The target was cathelicidin-related peptide Oh-Cath-like isoform X1, from Elasmobranchii.

Target sequence: MRSWLTALVCIGAVAVGKGSPVQRTPTSTDALLAAIYKYNAGSGQLNLFKLMATYCIAIKQMPQGKEYEIGFSLKQTVCTKGMEDVMQDCEYMDNGTILICNSVITIRFNVPVPTKITVNCSPQD

Starting binder: VTEQEKAFTPEEAAFIIRHSTLMVKALTRKLRRGEKLSEEQQQMLEDHKEALPEAIRVVERAAQ

Predicted starting complex, target first:
Amino acid sequence: MRSWLTALVCIGAVAVGKGSPVQRTPTSTDALLAAIYKYNAGSGQLNLFKLMATYCIAIKQMPQGKEYEIGFSLKQTVCTKGMEDVMQDCEYMDNGTILICNSVITIRFNVPVPTKITVNCSPQD
Amino acid sequence: VTEQEKAFTPEEAAFIIRHSTLMVKALTRKLRRGEKLSEEQQQMLEDHKEALPEAIRVVERAAQ
């Protein structure tokens, strides 16, 4: 059973000593990328949305693993559904929609990738 | 007595299959273009490759 404590202050900071990531426990980056994938996969929108900024990361220890809660923004790109594997090369759309998002990402012990994601995004004007 | 009861659900496995397949595809494409992966990206590629066989087995078992 592996346990990771990673804390960046947003709200409810978790004070940790140096958490050694010697095992393949998903990081906050893994969690964020999974949340972005989940949004794009379920959005029904023609254009893909790419990370614009990360505002905060919170971590909660759970009996079966941990949860990341991440606040971030996405911006509409010129790329469309089907181009997810090259999305990092996609340019932002001029005057593209900006989304403000919050996501809760579940990490289970002994699973090297995130297993469950809830993502909620709303347009910012 | 519960060493295997912590296996993830078919729903979790289906999500992993979709997400990890995309991640492997995206990172492998960067490599084929001659781009270098960061240390973190290399770890992500390995993690997603590792997750796929078990997730596939879980979904296959559920479909019987």
């Amino acid at each position: 059973m592996r346990s990771w404590l990673t804390a960046l202050v947003c709200i409810g900071a978790v004070a940790v000593g140096k958490g050694s990531p010697v095992q393949r426990t998903p990081t906050s980056t893994d969690a964020l990328l999974a949340a972005i994938y989940k949004y794009n996969a379920g959005s029904g929108q023609l254009n893909l949305f790419k990370l614009m900024a990360t505002y905060c990361i919170a971590i909660k220890q759970m009996p079966q693993g941990k949860e990341y809660e991440i606040g971030f923004s996405l911006k509409q790109t010129v790329c469309t559904k089907g181009m997810e594997d090259v999305m990092q090369d996609c340019e932002y759309m001029d005057n593209g929609t900006i989304l403000i998002c919050n996501s809760v990402i579940t990490i289970r012990f002994n699973v090297p990738v995130p297993t469950k994601i809830t993502v909620n995004c709303s347009p910012q004007d | 007595v519960t060493e295997q009861e912590k296996a993830f659900t078919p729903e979790e496995a289906a999500f992993i299959i979709r997400h990890s397949t995309l991640m492997v595809k995206a990172l492998t494409r960067k490599l084929r273009r001659g781009e270098k992966l960061s240390e973190e990206q290399q770890q992500m590629l390995e993690d997603h490759k590792e997750a796929l066989p078990e997730a596939i087995r879980v979904v296959e078992r559920a479909a019987q």

All structures and outcomes here were predicted by computation, and none was measured.

## Step 1: Glu40Gln

Glu40, in the binder's second helix, hydrogen-bonded to the target's Thr27 and Thr29. Changing it to glutamine was predicted to be harmful. The amide kept the bond to Thr27 and still touched Thr29, but bonded to target Asp30 instead, and contacts shifted elsewhere too. A carboxylate may be the better partner for these threonines.

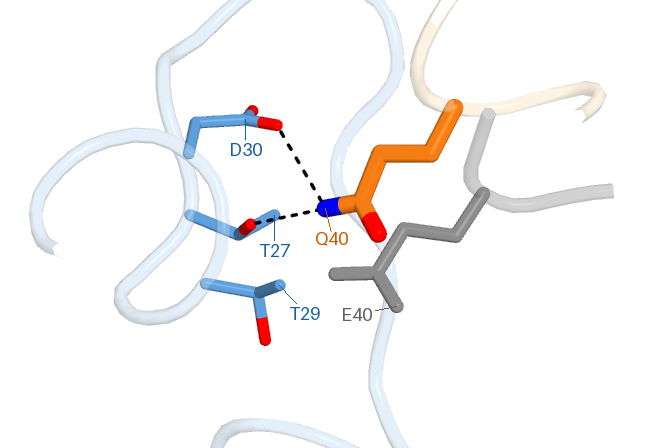
Glu40Gln with target Thr27, Thr29 and Asp30, showing the old side chain in gray, the new one in orange and the target's residues in blue. Each close-up shows one of several predicted models, with close polar atoms joined by dashes; some don't hold up in repeat predictions, and the text doesn't count them.

## Step 2: Arg29Trp

In the binder's first helix, Arg29 lay against target Val86. With tryptophan there, the design was expected to be a weaker binder than the incumbent, still the starting sequence. The ring also reached Val86, so the local contacts offered little explanation, although binder Ala51 lost touch with target Pro112.

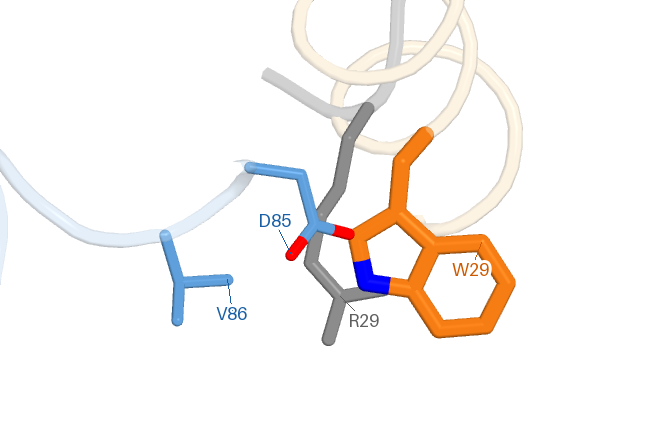
Arg29Trp beside target Asp85 and Val86.

## Step 3: His19Ile and Ala26Lys

Both mutations fell in the binder's first helix, where His19 rested on target Ala34 and Tyr37, and Ala26 on target Asp85. The variant was far less likely to bind, by the model, which could not place it reliably. Losing the flat ring or crowding the alanine's site could have been responsible, but neither mutation was tried alone.

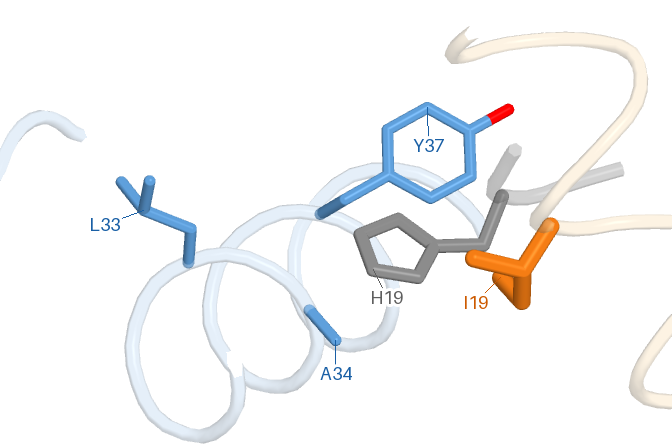
His19Ile with target Leu33, Ala34 and Tyr37.

## Step 4: Asp47Asn

Binder Asp47, in the second helix, touched target Pro112 and sat near the like charge of target Asp30. The modelled interface improved with asparagine, and this variant became the incumbent. Asn47 stayed against Pro112 and hydrogen-bonded to the target backbone at Arg24 and Pro112. The amide probably helped by removing a repulsion and supplying a hydrogen-bond donor, with almost no change in size.

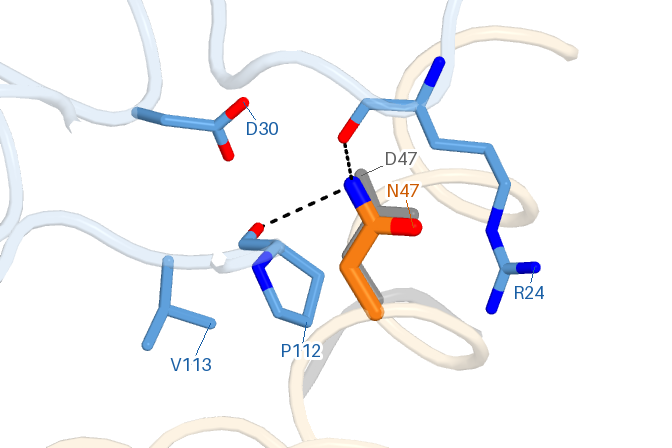
Asp47Asn among target Arg24, Asp30, Pro112 and Val113.

## Step 5: Leu22His and Lys25Arg

On the incumbent's first helix, Leu22 contacted target Tyr37 and Glu84, while Lys25 formed a salt bridge with target Asp85. Histidine and arginine together were predicted to be harmless, but brought no gain and were not kept. His22 preserved the leucine's contacts and added a hydrogen bond to Asp85, which Arg25 touched without a salt bridge. The gain and the loss may have cancelled.

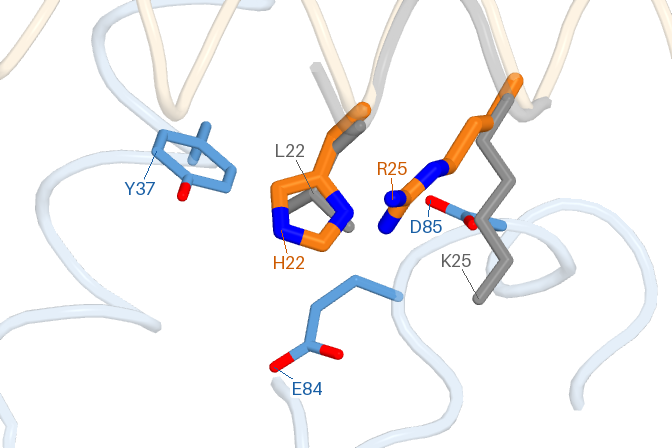
Leu22His and Lys25Arg with target Tyr37, Glu84 and Asp85.

## Step 6: Glu12Gln

This mutation neutralized Glu12, a first-helix binder residue that paired with the charge of target Arg108 and touched target Thr115. The modelled interface was about as good as before, and the incumbent stayed. Gln12 traded the salt bridge for a hydrogen bond to the Thr115 backbone, suggesting that the charge pair was replaceable.

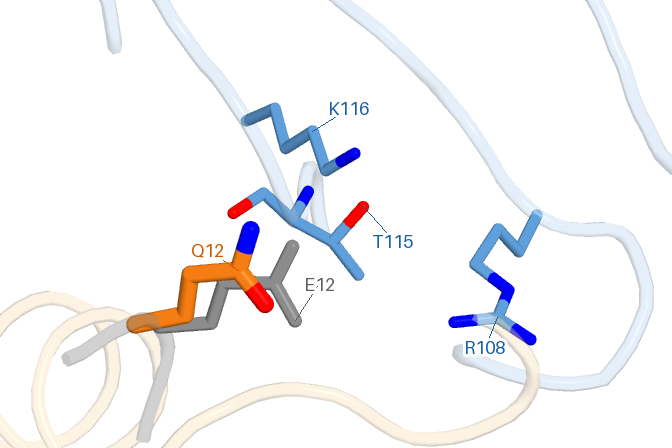
Glu12Gln near target Arg108, Thr115 and Lys116.

## Step 7: Leu22Tyr and Glu50Leu

Binder Leu22 met target Tyr37 and Glu84, and Glu50, in the second helix, made a salt bridge with target Arg24 and leaned on target Pro112. With tyrosine and leucine in their places, the modelled interface deteriorated. Tyr22 kept the same partners, whereas Leu50 lost the salt bridge and only grazed Pro112. The cost could have come from those losses, the bulkier ring at position 22, or both.

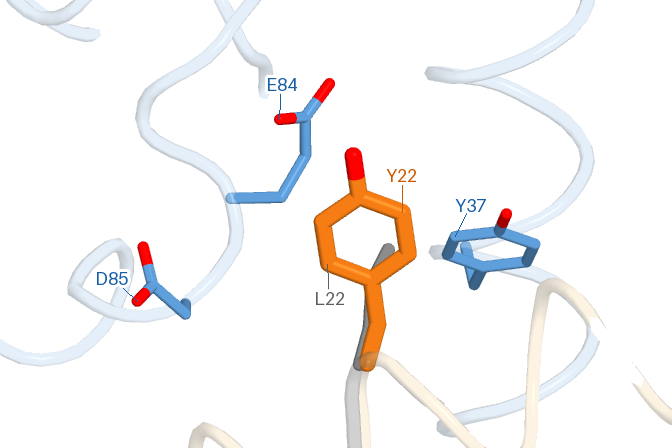
Leu22Tyr with target Tyr37, Glu84 and Asp85.

## Step 8: Ser20Gly

Ser20, in the binder's first helix, made only glancing contact with target Val113. Removing its side chain was predicted to be very harmful. Gly20 had no consistent partner and the binder shifted: its Phe15 and Leu22 left target Tyr37, while its Phe15 and Ile16 picked up target Thr115. Glycine tends to destabilize helices, so the serine may have mattered mainly to the binder's shape.

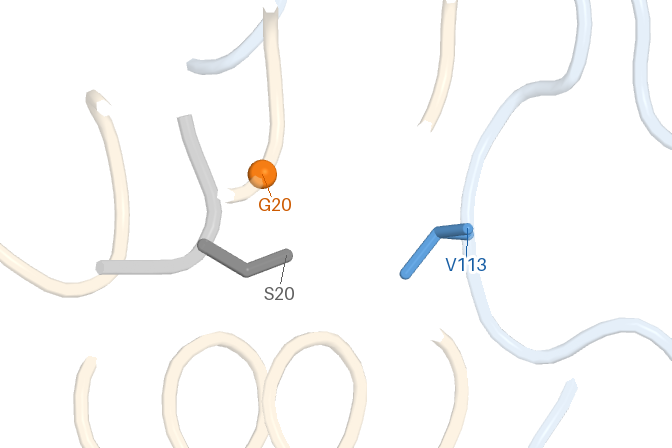
Ser20Gly next to target Val113.

## Step 9: Ser20Trp and Gln43Leu

Tryptophan replaced binder Ser20, at the fringe of target Val113, and leucine replaced Gln43, a second-helix residue that brushed target Gln23 and Arg24. The result was expected to be a much weaker binder. No trustworthy arrangement of the complex emerged. Too little room for tryptophan is a plausible reason, though the leucine's share is unknown.

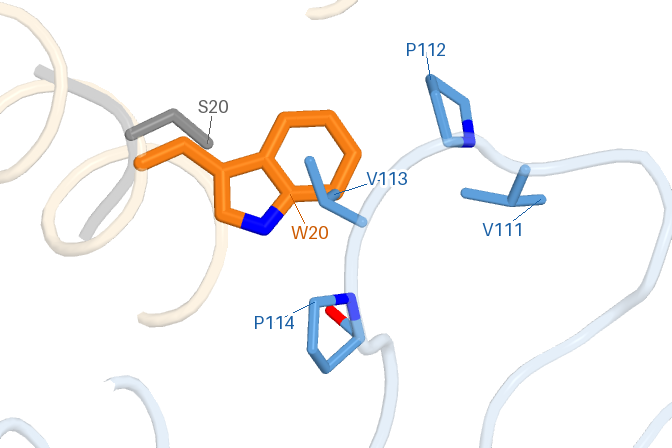
Ser20Trp, with the variant superimposed on the earlier design's pose, near target Val111, Pro112, Val113 and Pro114.

## Step 10: Glu50Ala and Ala51Val

These mutations changed neighbors in the binder's second helix: Glu50 engaged target Arg24 and Pro112, and Ala51 touched target Val113. By the model, the new design was more likely to bind, and both mutations were carried forward. Ala50 made no lasting contact, but Val51 reached Pro112 as well as Val113. Fuller coverage of this nonpolar loop may have outweighed the lost salt bridge, and alanine favors helices, so neither mutation could take sole credit.

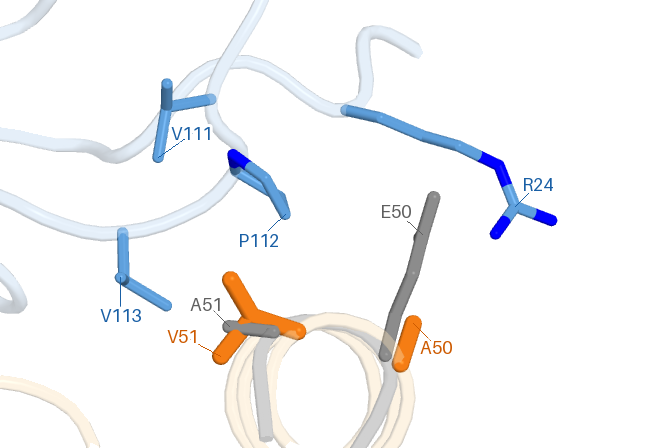
Ala51Val and Glu50Ala with target Arg24, Val111, Pro112 and Val113.

## Step 11: Ile16Lys and Glu39Phe

Ile16, in the binder's first helix, sat against target Val113, while Glu39, in its second, had no regular partner on the target. Substituting lysine and phenylalanine was predicted to be severely harmful, and left the binder's placement uncertain. Pressing a charge against a nonpolar loop was a likely cause, but an effect of Phe39 could not be excluded.

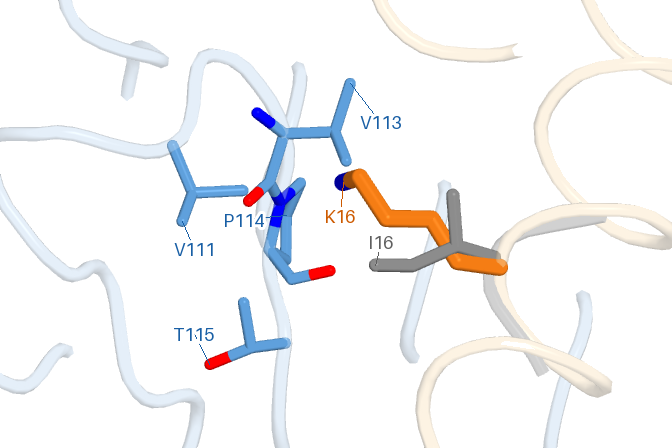
Ile16Lys, with the variant overlaid on the earlier design's pose, beside target Val111, Val113, Pro114 and Thr115.

## Step 12: Lys25Met

In the incumbent, binder Lys25 lay against target Asp85. The modelled interface deteriorated sharply when it became methionine. Met25 still touched Asp85, so contacts alone did not explain the drop. A positive charge probably suits this acidic stretch of the target, which would fit the tolerance of arginine in step 5.

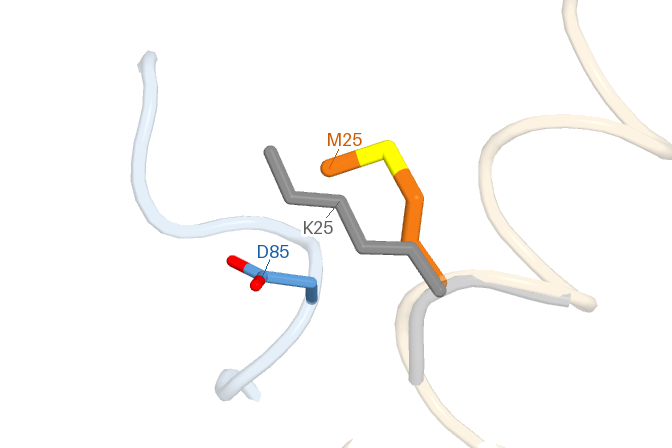
Lys25Met beside target Asp85.

## Step 13: His19Phe

Binder His19, against Ala34 and Tyr37 of the target's helix, was changed to phenylalanine. The design was about as likely to bind as the incumbent, by the model, and was set aside. Phe19 kept those partners and added target Leu33, while binder His48 gained a hydrogen bond to target Asp30. Either flat ring seemed to serve, and the extra contacts brought no evident benefit.

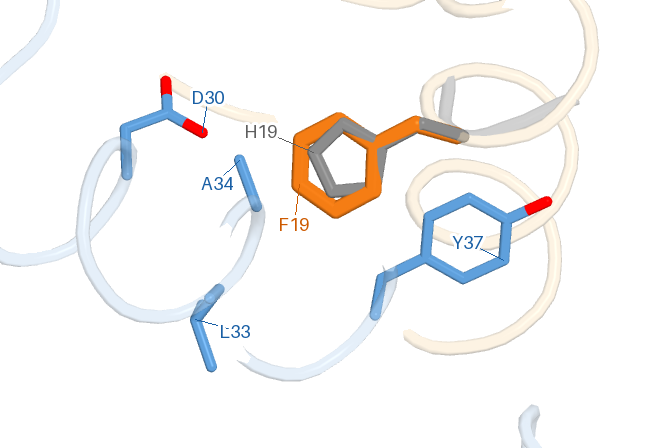
His19Phe with target Asp30, Leu33, Ala34 and Tyr37.

## Step 14: His48Phe

The same exchange was made at His48, in the binder's second helix, which contacted target Val113. This variant was expected to be a far weaker binder, and the model found no dependable way to seat it. Histidine's smaller size or polar nitrogens may matter here, within reach of target Asp30.

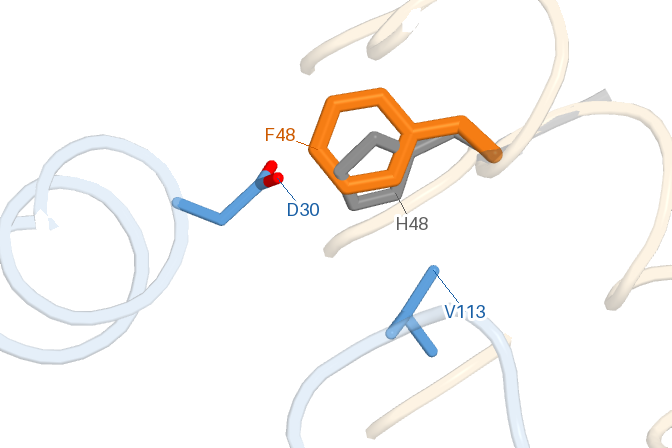
His48Phe, with the variant placed on the earlier design's pose, near target Asp30 and Val113.

## Step 15: Arg33Lys

Late in the binder's first helix, Arg33 formed a salt bridge with target Asp89. Lysine was predicted to be harmless, without displacing the incumbent. It made the same salt bridge, suggesting that either positive group was adequate.

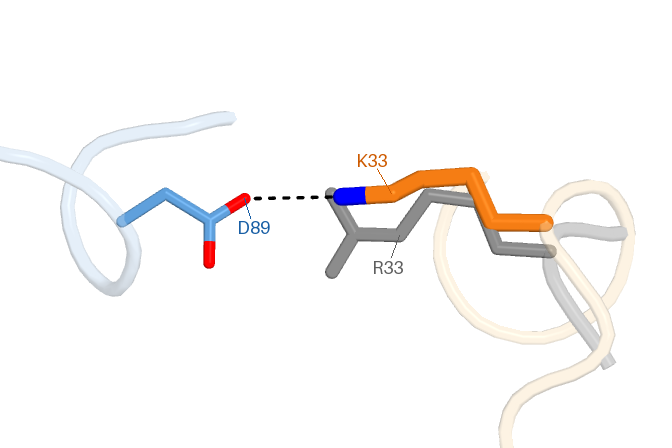
Arg33Lys with target Asp89.

## Step 16: Glu12Tyr and Phe15Met

In the binder's first helix, Glu12 engaged target Arg108 and Thr115, and Phe15 lay against target Tyr37, Lys38 and Ile117. Tyrosine and methionine left the modelled interface about level with the incumbent's, and were not retained. Tyr12 lost the salt bridge to Arg108 but spread over target Pro114, Thr115 and Lys116, hydrogen-bonding to the Pro114 backbone. Met15 no longer reached Ile117, and among other shifts binder Ala7 lost its backbone hydrogen bond to Arg108. Gains and losses apparently balanced.

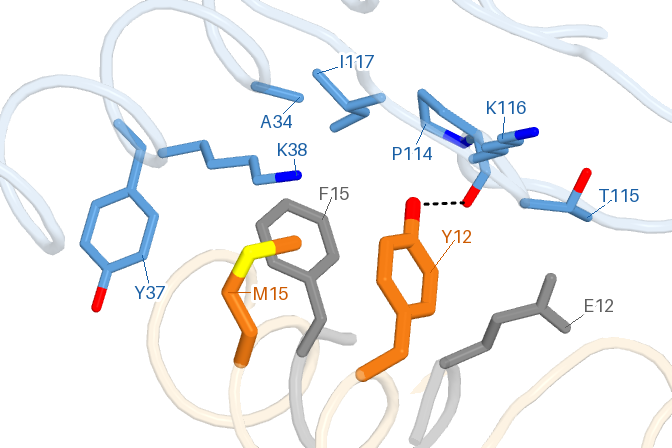
Glu12Tyr and Phe15Met with target residues including Tyr37, Lys38, Pro114, Thr115, Lys116 and Ile117.

## Step 17: Ser20Phe and Arg29Trp

Aromatic rings replaced binder Ser20, which skimmed target Val113, and binder Arg29, which rested on target Val86. By the model, binding became much less likely, and no convincing complex formed. Arg29Trp alone had done less damage in step 2, so crowding at position 20 probably contributed, although the incumbent had changed in between.

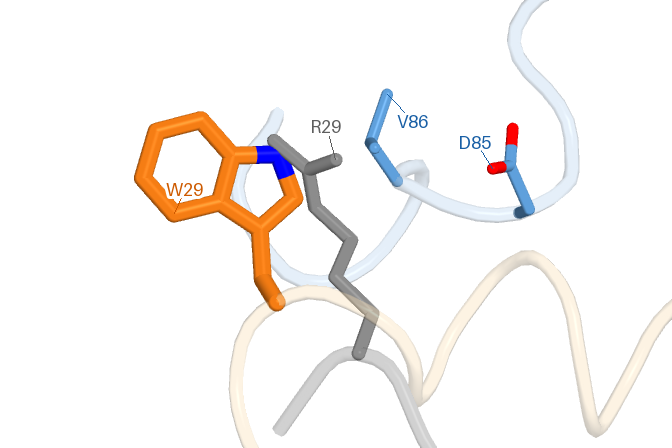
Arg29Trp, with the variant superimposed on the earlier design's pose, beside target Asp85 and Val86.

## Step 18: Leu22Val

Binder Leu22 now touched target Tyr37, Glu84 and Asp85. Shortening it to valine was predicted to be helpful, and the variant became the incumbent. Val22 kept Tyr37 and Glu84 but no longer met Asp85. A compact side chain may fit more comfortably beside this acidic loop, though no new contact accounted for the gain.

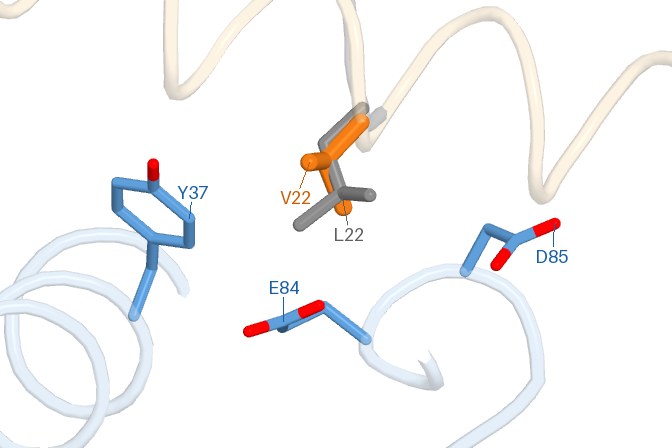
Leu22Val with target Tyr37, Glu84 and Asp85.

## Step 19: Glu54Ile

Glu54, in the binder's second helix, had no persistent contact with the target. Isoleucine made no appreciable difference to predicted binding and was not adopted. It found no partner either, presumably because the position lay outside the interface.

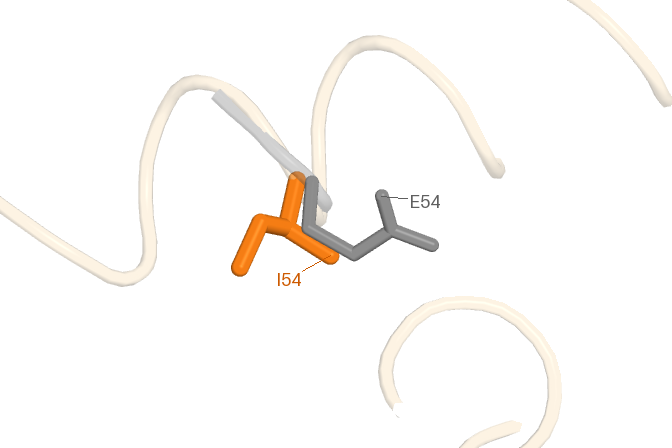
Glu54Ile, with no target residue close enough to be drawn.

## The resulting design

The best design was the incumbent from step 18, carrying Leu22Val, Asp47Asn, Glu50Ala and Ala51Val. It was expected to be a much stronger binder than the starting sequence, and its interface was predicted with confidence.

Final binder: VTEQEKAFTPEEAAFIIRHSTVMVKALTRKLRRGEKLSEEQQQMLENHKAVLPEAIRVVERAAQ

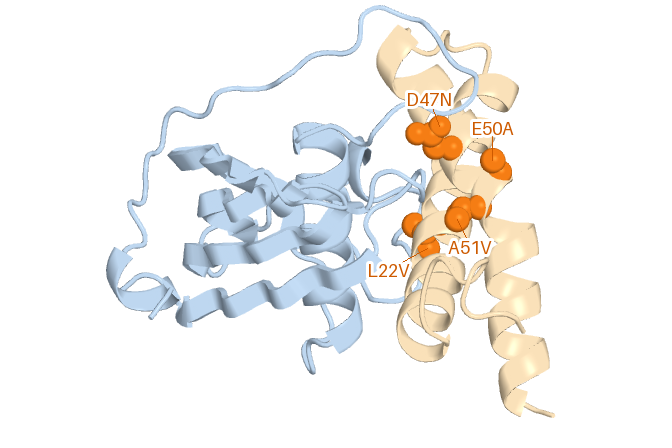
The whole final complex, with the target in pale blue, the binder in pale orange and the side chains that differ from the start as orange spheres.

## What the target wants from a binder

At the target's nonpolar Pro112 and Val113, the predictions favored binder Ile16, His48 and Val51, the last tested only together with Ala50. Nearby, they preferred a neutral amide at binder position 47, able to bond to the target backbone without repelling Asp30, and a carboxylate at position 40 for target Thr27 and Thr29.

Around target Tyr37, the favored binder offered Phe15, a flat ring at 19 and a compact valine at 22. Along the target's acidic stretch from Glu84 to Asp89, it carried positive side chains at 25, 29 and 33. Binder positions 12 and 54 were more forgiving.

The predictions argued against removing the charge at binder position 25, placing an acid at 47, or using tryptophan at 29, phenylalanine at 48 or glycine at 20. Large rings at 20, lysine at 16 or 26 and isoleucine at 19 also looked risky, though each was seen only alongside another mutation.